The binder covers a mixed surface on a GCN5 family acetyltransferase from Vibrionaceae: strands bearing aromatic and small side chains, flanked by helices and loops with many polar and charged ones.

Target sequence: MKFARKFECSSFVFTPIEIADAVYLLTAVNSDLFSESLPLANIKTLTQAENWCSNRMSEWNMGKCYVWSCRRLHNSQVIGQVTLLPQENRLALAYWVNPEFWGHGLATQMCKALLSHVRSSGYQGSIWAGVHSWNSRSSSVLKKLGFEQIVSNSENTAEYSLEIVC

Starting minibinder, 77 residues: KIRIEIKIKKDKDDDDDDDLFKVSAILRDKNGNIDGFYYFYMNASGDIDPKSLLGLSDDDKEEIERLRRFALAFFLT

Co-folded model of the target and the binder:
């Protein structure tokens, strides 16, 4: 399965992750509001952020992981990143939004655009998202997107699923 | 169908620049019986610690790479 490298909606353009995006990741995870309980928060240096980006670029080329930077159309400002991870019988969805942009519905708009792109690609099947149980912000976004909570095998995570049908 | 339970635990703090996370995965068959158990270490950038792969078969290395990608989803959300 392949996705277009670039896509857009009315508010955003999505571009494949590149090394230059490391500064946006580093800025987001160094915010006082970014949860230290997420492993991503342990990216402390530009080199570590560049390694994150390089690894995701390599995985894209192998068809194993797809990460886009979500950019506002009017000023090209990166607000966050969306991730699709192909798994045996589903696509896993994950994302982050820079805390500077929280509270304005942008995470929901960003993920809606990604879901629209997935539908346009011809994908049929489930999209799965795992969320740490403490992360109510992300759970709220998934519910707004129409994901349904499913049985989880861990008390520390909530799991969500959305079916994509033609 | 095999179920996969992922636990991620930050290794204890030291002054090293490369914090490691222990990933433990329990694989269960459709009856709930344990069908496999794997653990490995990875950093925040998503790299497997090479020491975790020493002495493993190609099949086990491939399974650990698949489990790394499962764990990666929990790095973000």
């Amino acid at each position: 399965m392949k996705f277009a490298r670039k896509f857009e909606c009315s508010s955003f353009v999505f571009t494949p992750i590149e090394i230059a995006d490391a500064v946006y990741l580093l800025t987001a995870v160094n915010s006082d509001l970014f949860s230290e309980s997420l492993p991503l928060a342990n990216i402390k240096t530009l080199t570590q952020a560049e390694n994150w980006c390089s690894n995701r670029m390599s995985e894209w080329n192998m068809g194993k992981c797809y990460v886009w930077s979500c950019r506002r159309l009017h000023n090209s400002q990166v607000i966050g990143q969306v991730t699709l991870l192909p798994q045996e019988n589903r696509l896993a969805l994950a994302y982050w939004v820079n805390p500077e942009f929280w509270g304005h519905g942008l995470a929901t708009q960003m993920c809606k655009a990604l879901l629209s792109h997935v539908r346009s690609s011809g994908y049929q099947g489930s999209i799965w998202a795992g969320v740490h149980s403490w992360n109510s912000r992300s759970s709220s976004v998934l519910k707004k997107l129409g994901f349904e909570q499913i049985v989880s095998n861990s008390e520390n995570t909530a799991e969500y699923s959305l079916e994509i049908v033609c | 169908k095999i179920r996969i339970e992922i636990k991620i635990k930050k290794d204890k703090d030291d002054d090293d620049d490369d914090d490691l996370f222990k990933v433990s995965a329990i694989l269960r068959d459709k009856n709930g019986n344990i069908d496999g158990f794997y653990y490995f270490y990875m950093n925040a950038s998503g790299d497997i610690d090479p020491k975790s792969l020493l002495g493993l078969s190609d099949d086990d290395k491939e399974e650990i790479e698949r489990l790394r990608r499962f764990a990666l989803a929990f790095f973000l959300t």

All structures and binding changes here come from computation, with nothing measured. Each design mutates the parent, the best design so far. Mutated residues are the binder's, and the partners they contact are the target's.

## Design 1

Binder Arg69 lies against the target's like-charged Lys64, while Phe74 rests on Trp128, Gly130 and Thr157. Does affinity improve with alanine in place of Arg69 and histidine in place of Phe74?

Result: No, predicted affinity drops sharply. No reliable bound structure emerges, so contacts cannot explain the loss or assign it to either mutation.

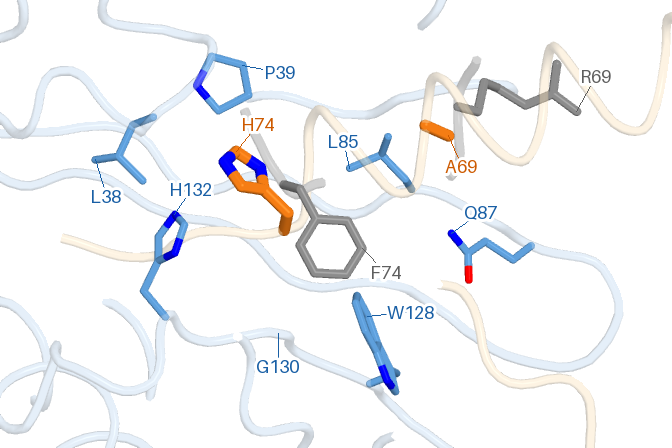
Histidine in place of Phe74 and alanine in place of Arg69 (old side chains gray, new orange), with target residues including Trp128 and His132 (blue). Throughout, dashed lines are the polar contacts of just the one model drawn; the text counts only contacts that most of the models share.

## Design 2

Asp17 has no lasting target contact, and Arg69 meets Lys64. With asparagine in place of Asp17 and leucine in place of Arg69, is binding tighter than the parent's?

Result: No, predicted binding is essentially unchanged, and the parent stays. Leu69 touches Glu59 and Lys64, but binder Leu72 leaves Trp52, perhaps offsetting any relief from charge repulsion.

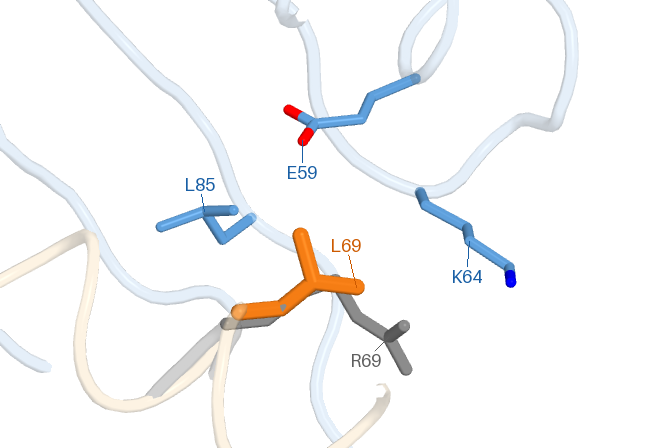
Leucine in place of Arg69, with target Glu59, Lys64 and Leu85.

## Design 3

Phe74 lies on Trp128, while the terminal Thr77 touches Val131 and hydrogen-bonds through its backbone to His132 and Asn135. What verdict describes the effect of tyrosine in place of Phe74 and asparagine in place of Thr77?

Result: Improvement, as predicted, and this becomes the parent. Tyr74 keeps the old ring's contacts. Asn77 keeps threonine's, touches Ala94 and adds hydrogen bonds to the backbone of Leu93, Tyr95 and Gly130. Its amide, both donor and acceptor, plausibly suits these backbone groups, though neither mutation is tested alone.

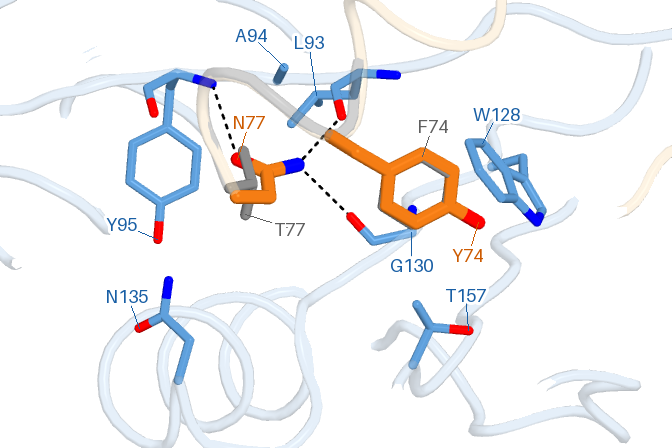
Asparagine in place of Thr77 and tyrosine in place of Phe74, with target Leu93, Tyr95, Trp128 and Gly130.

## Design 4

Arg69 neighbors Lys64, and Phe75 sits against Pro39 and Trp52, pairing backbones with Leu40. Is binding increased, decreased or unchanged by histidine in place of Arg69 and arginine in place of Phe75?

Result: Greatly decreased in the prediction, with no trustworthy placement of the binder. Putting a charge against nonpolar rings may be costly, but either mutation could be responsible.

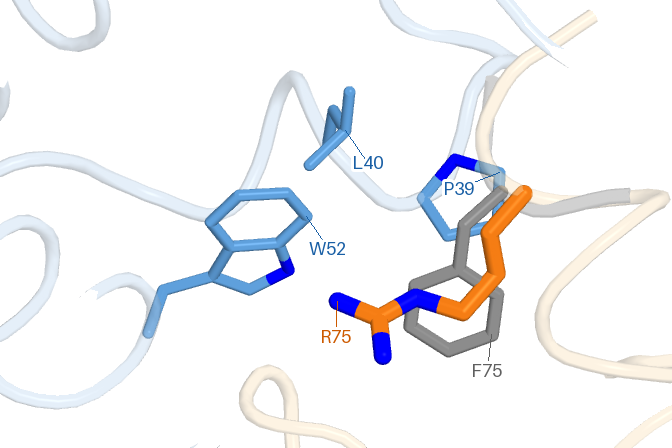
Arginine in place of Phe75, with target Pro39, Leu40 and Trp52.

## Design 5

Leu76, on the binder's helix, nestles among Leu40, Trp52 and Ala94. Does methionine in place of Leu76 improve affinity?

Result: Yes, predicted affinity improves, and the mutation is kept. Met76 touches Trp52, Ala94 and Tyr95, while binder Asp18 gains a hydrogen bond to Gln48. A flexible, unbranched chain probably fits this hydrophobic pocket better.

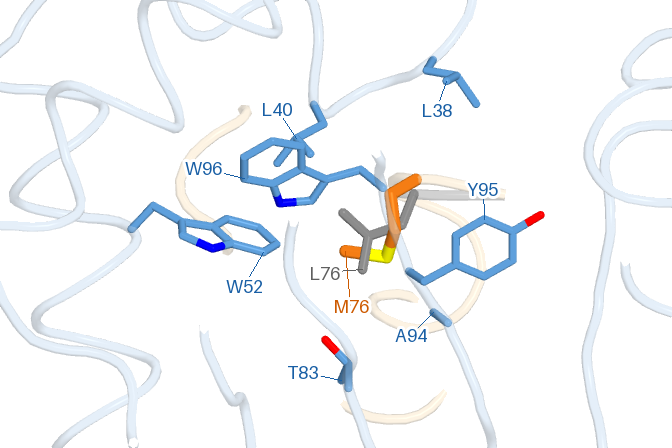
Methionine in place of Leu76, with target Trp52, Ala94 and Tyr95.

## Design 6

Strand residue Phe21 covers Pro39 and Asn42, and helical Arg66 grazes Glu88. Does the design with tryptophan in place of Phe21 and lysine in place of Arg66 bind more tightly?

Result: No, modelled binding is weaker. Trp21 keeps the same partners, Lys66 has no stable one, and binder Ala44 loses Asn42 and Ile43. The larger ring may disturb nearby packing, although contacts also form elsewhere.

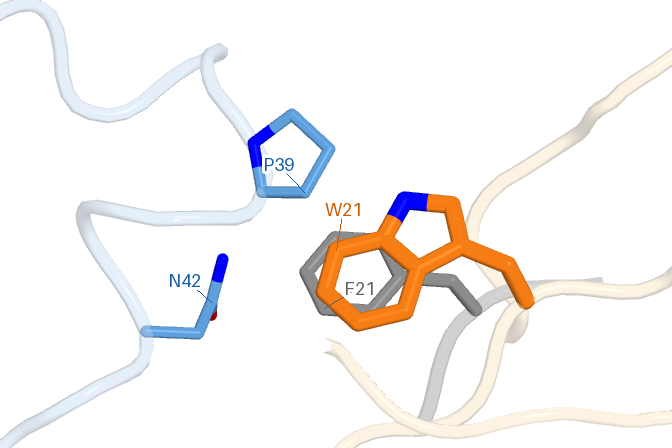
Tryptophan in place of Phe21, with target Pro39 and Asn42.

## Design 7

Asp35 makes no persistent contact, and loop residue Ala44 touches Asn42 and Ile43. What change follows from leucine in place of Asp35 and proline in place of Ala44?

Result: None to speak of in predicted binding, so the parent stays. Pro44 keeps alanine's partners and Leu35 finds none, which may explain the tie.

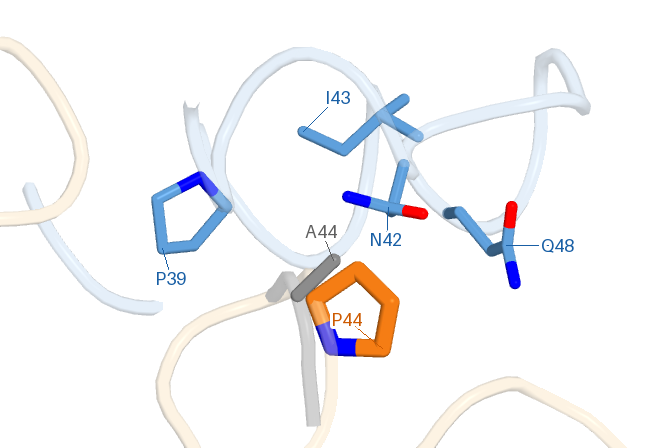
Proline in place of Ala44, with target Asn42 and Ile43.

## Design 8

Loop residue Ser45 hydrogen-bonds to the backbone of Gln48 and touches Asn51. How would you classify the effect of valine in place of Ser45?

Result: Essentially unchanged by computation, and serine stays. Valine loses that bond but adds packing against Ile43, Gln48 and Trp52, apparently an even trade. Its backbone still bonds to Asn55 and Arg56.

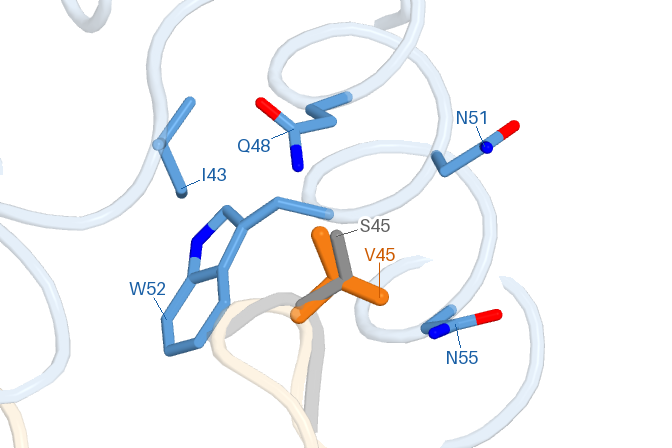
Valine in place of Ser45, with target Ile43, Gln48, Asn51 and Trp52.

## Design 9

Lys7 has no regular partner, and Asp18 hydrogen-bonds to Gln48. Do arginine in place of Lys7 and glutamate in place of Asp18 improve affinity?

Result: No, predicted affinity is steady, and neither is kept. Arg7 only brushes Asn156, as Glu18 does Gln48, suggesting that the lost bond matters little.

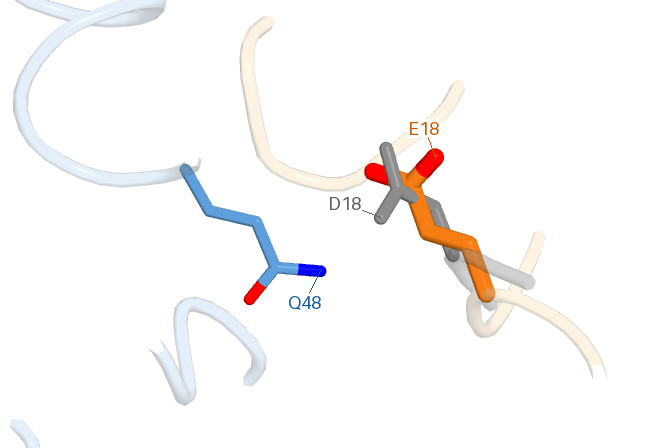
Glutamate in place of Asp18, with target Gln48.

## Design 10

Lys1 lacks a steady contact, while Glu5, on the first strand, hydrogen-bonds to Asn153. Is binding tighter with methionine in place of Lys1 and glutamine in place of Glu5?

Result: Yes, it is predicted to be tighter, and both are carried forward. Met1 grazes Glu88, and Gln5 rests on Asn153 without the bond. Binder Ile6 gains a backbone hydrogen bond to Ser154, and binder Phe70 reaches Trp128. The benefit may be indirect, and neither mutation can claim it alone.

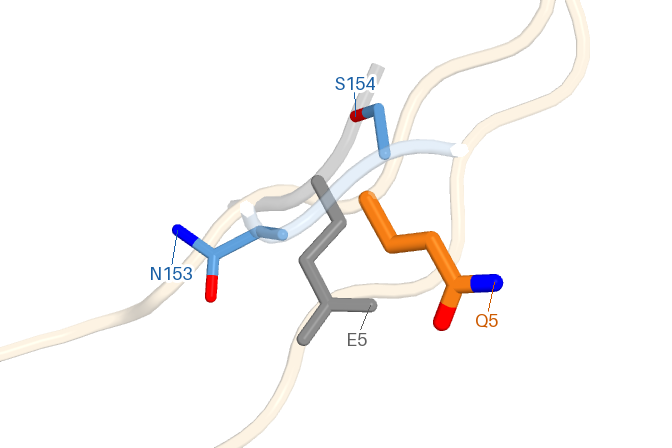
Glutamine in place of Glu5, with target Asn153 and Ser154.

## Design 11

Arg3 touches Asn153, and Arg68 forms a salt bridge with Glu59 near the target's Arg56. Which word sums up valine in place of Arg3 and tryptophan in place of Arg68?

Result: Decline, and a large one in predicted binding. Val3 hardly reaches Asn153, and Trp68 lies against Glu59 without balancing its charge. The lost salt bridge is a likely contributor, though it is not isolated.

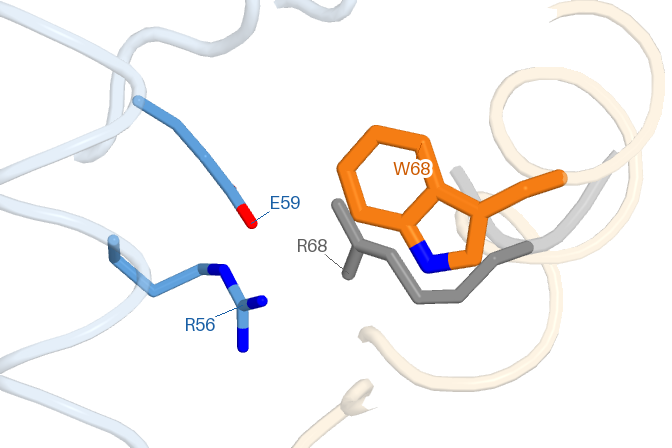
Tryptophan in place of Arg68, with target Arg56 and Glu59.

## Design 12

Arg69 still sits beside Lys64. Is binding increased, decreased or unchanged by leucine in place of Arg69 alone?

Result: Decreased, in the model. Leu69 touches Glu59, Lys64 and Leu85, but binder Leu72 again leaves Trp52, and binder Phe70 loses Trp128. The parent of Design 2 lacks that last contact, which may be why leucine appears harmless there.

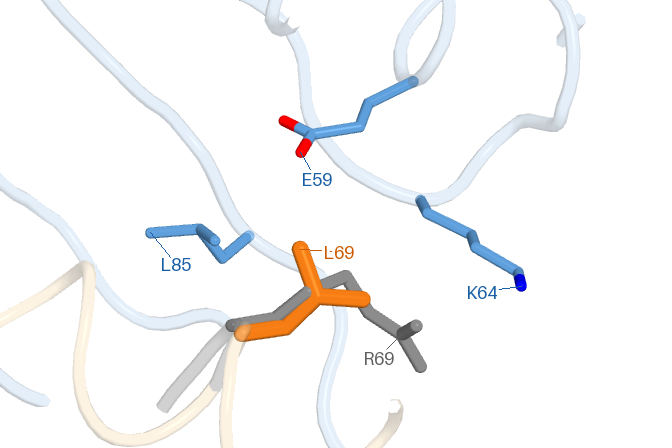
Leucine in place of Arg69, with target Glu59, Lys64 and Leu85.

## Design 13

Met76 now lies among Trp52, Thr83, Ala94 and Trp96. Does phenylalanine in place of Met76 improve affinity?

Result: No, computed affinity falls steeply. Phe76 contacts Leu40, Trp52, Thr83, Ala94 and Tyr95, but binder Tyr74 loses packing against Val131 and His132, and binder Phe70 against Trp128. The rigid ring may fit only by shifting the helix.

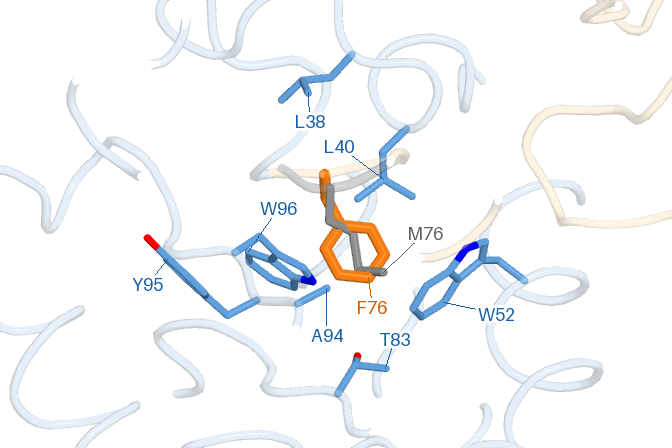
Phenylalanine in place of Met76, with target Leu40, Trp52, Thr83 and Tyr95.

## Design 14

Asp18 bonds to Gln48, and Tyr74 spans Trp128, Gly130, Val131, His132 and Thr157. With alanine in place of Asp18 and serine in place of Tyr74, is binding tighter?

Result: No, predicted binding is far weaker. Ala18 loses contact, and Ser74 retains only its backbone bond to His132. Since the Gln48 bond seems dispensable in Designs 7 to 9, the missing ring is the likelier cause.

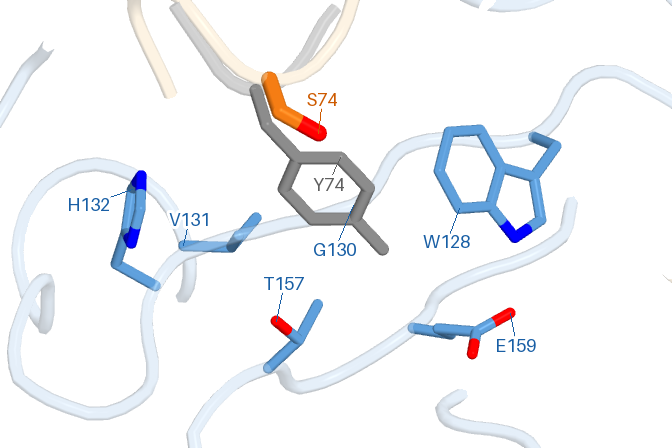
Serine in place of Tyr74, with target Trp128, His132 and Thr157.

## Design 15

Ala73 skims Leu85, Ala94, Trp128 and Gly130, beside the patch under binder Tyr74. What comes of isoleucine in place of Ala73 and glutamine in place of Tyr74?

Result: Decline in predicted binding, so the parent stays. Ile73 presses against Leu85, Ala92, Ala94 and Trp128, and Gln74 hydrogen-bonds to Thr157. These gains apparently fail to replace the aromatic packing.

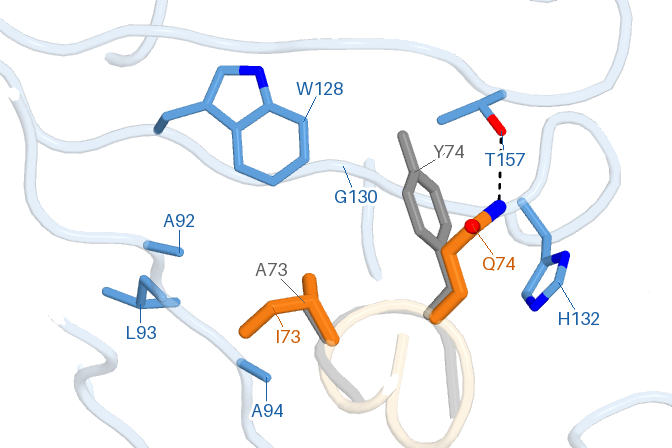
Glutamine in place of Tyr74 and isoleucine in place of Ala73, with target Ala92, Ala94, Trp128 and Thr157.

## What the target wants

The best overall is Design 10, predicted to bind far better than the start, with a confidently modelled interface. It carries the new residues Met1, Gln5, Tyr74, Met76 and Asn77.

Final sequence: MIRIQIKIKKDKDDDDDDDLFKVSAILRDKNGNIDGFYYFYMNASGDIDPKSLLGLSDDDKEEIERLRRFALAYFMN

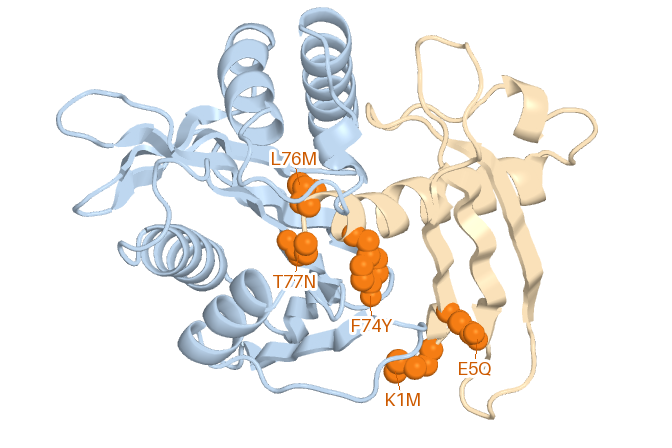
The final complex, with the target pale blue, the binder pale orange and the mutated side chains as orange spheres.

The predictions favor an interface carried by the binder's helix and terminus: an aromatic ring at 74 over target Trp128, flexible methionine at 76 beside target Trp52, and probably an amide at 77 to bond with the target's backbone. They also favor keeping Arg69 and, on evidence from paired mutations, Phe75 against target Pro39 and Arg68 opposite target Glu59. Met1 and Gln5 help as a pair, while binder loop positions 18, 44 and 45 appear more tolerant.

The changes to avoid are phenylalanine at 76 and, less certainly, a small or nonaromatic polar residue at 74, histidine there, a charge at 75 and extra bulk at 21. A new side chain that gains contacts can still lower predicted affinity when its neighbors lose theirs.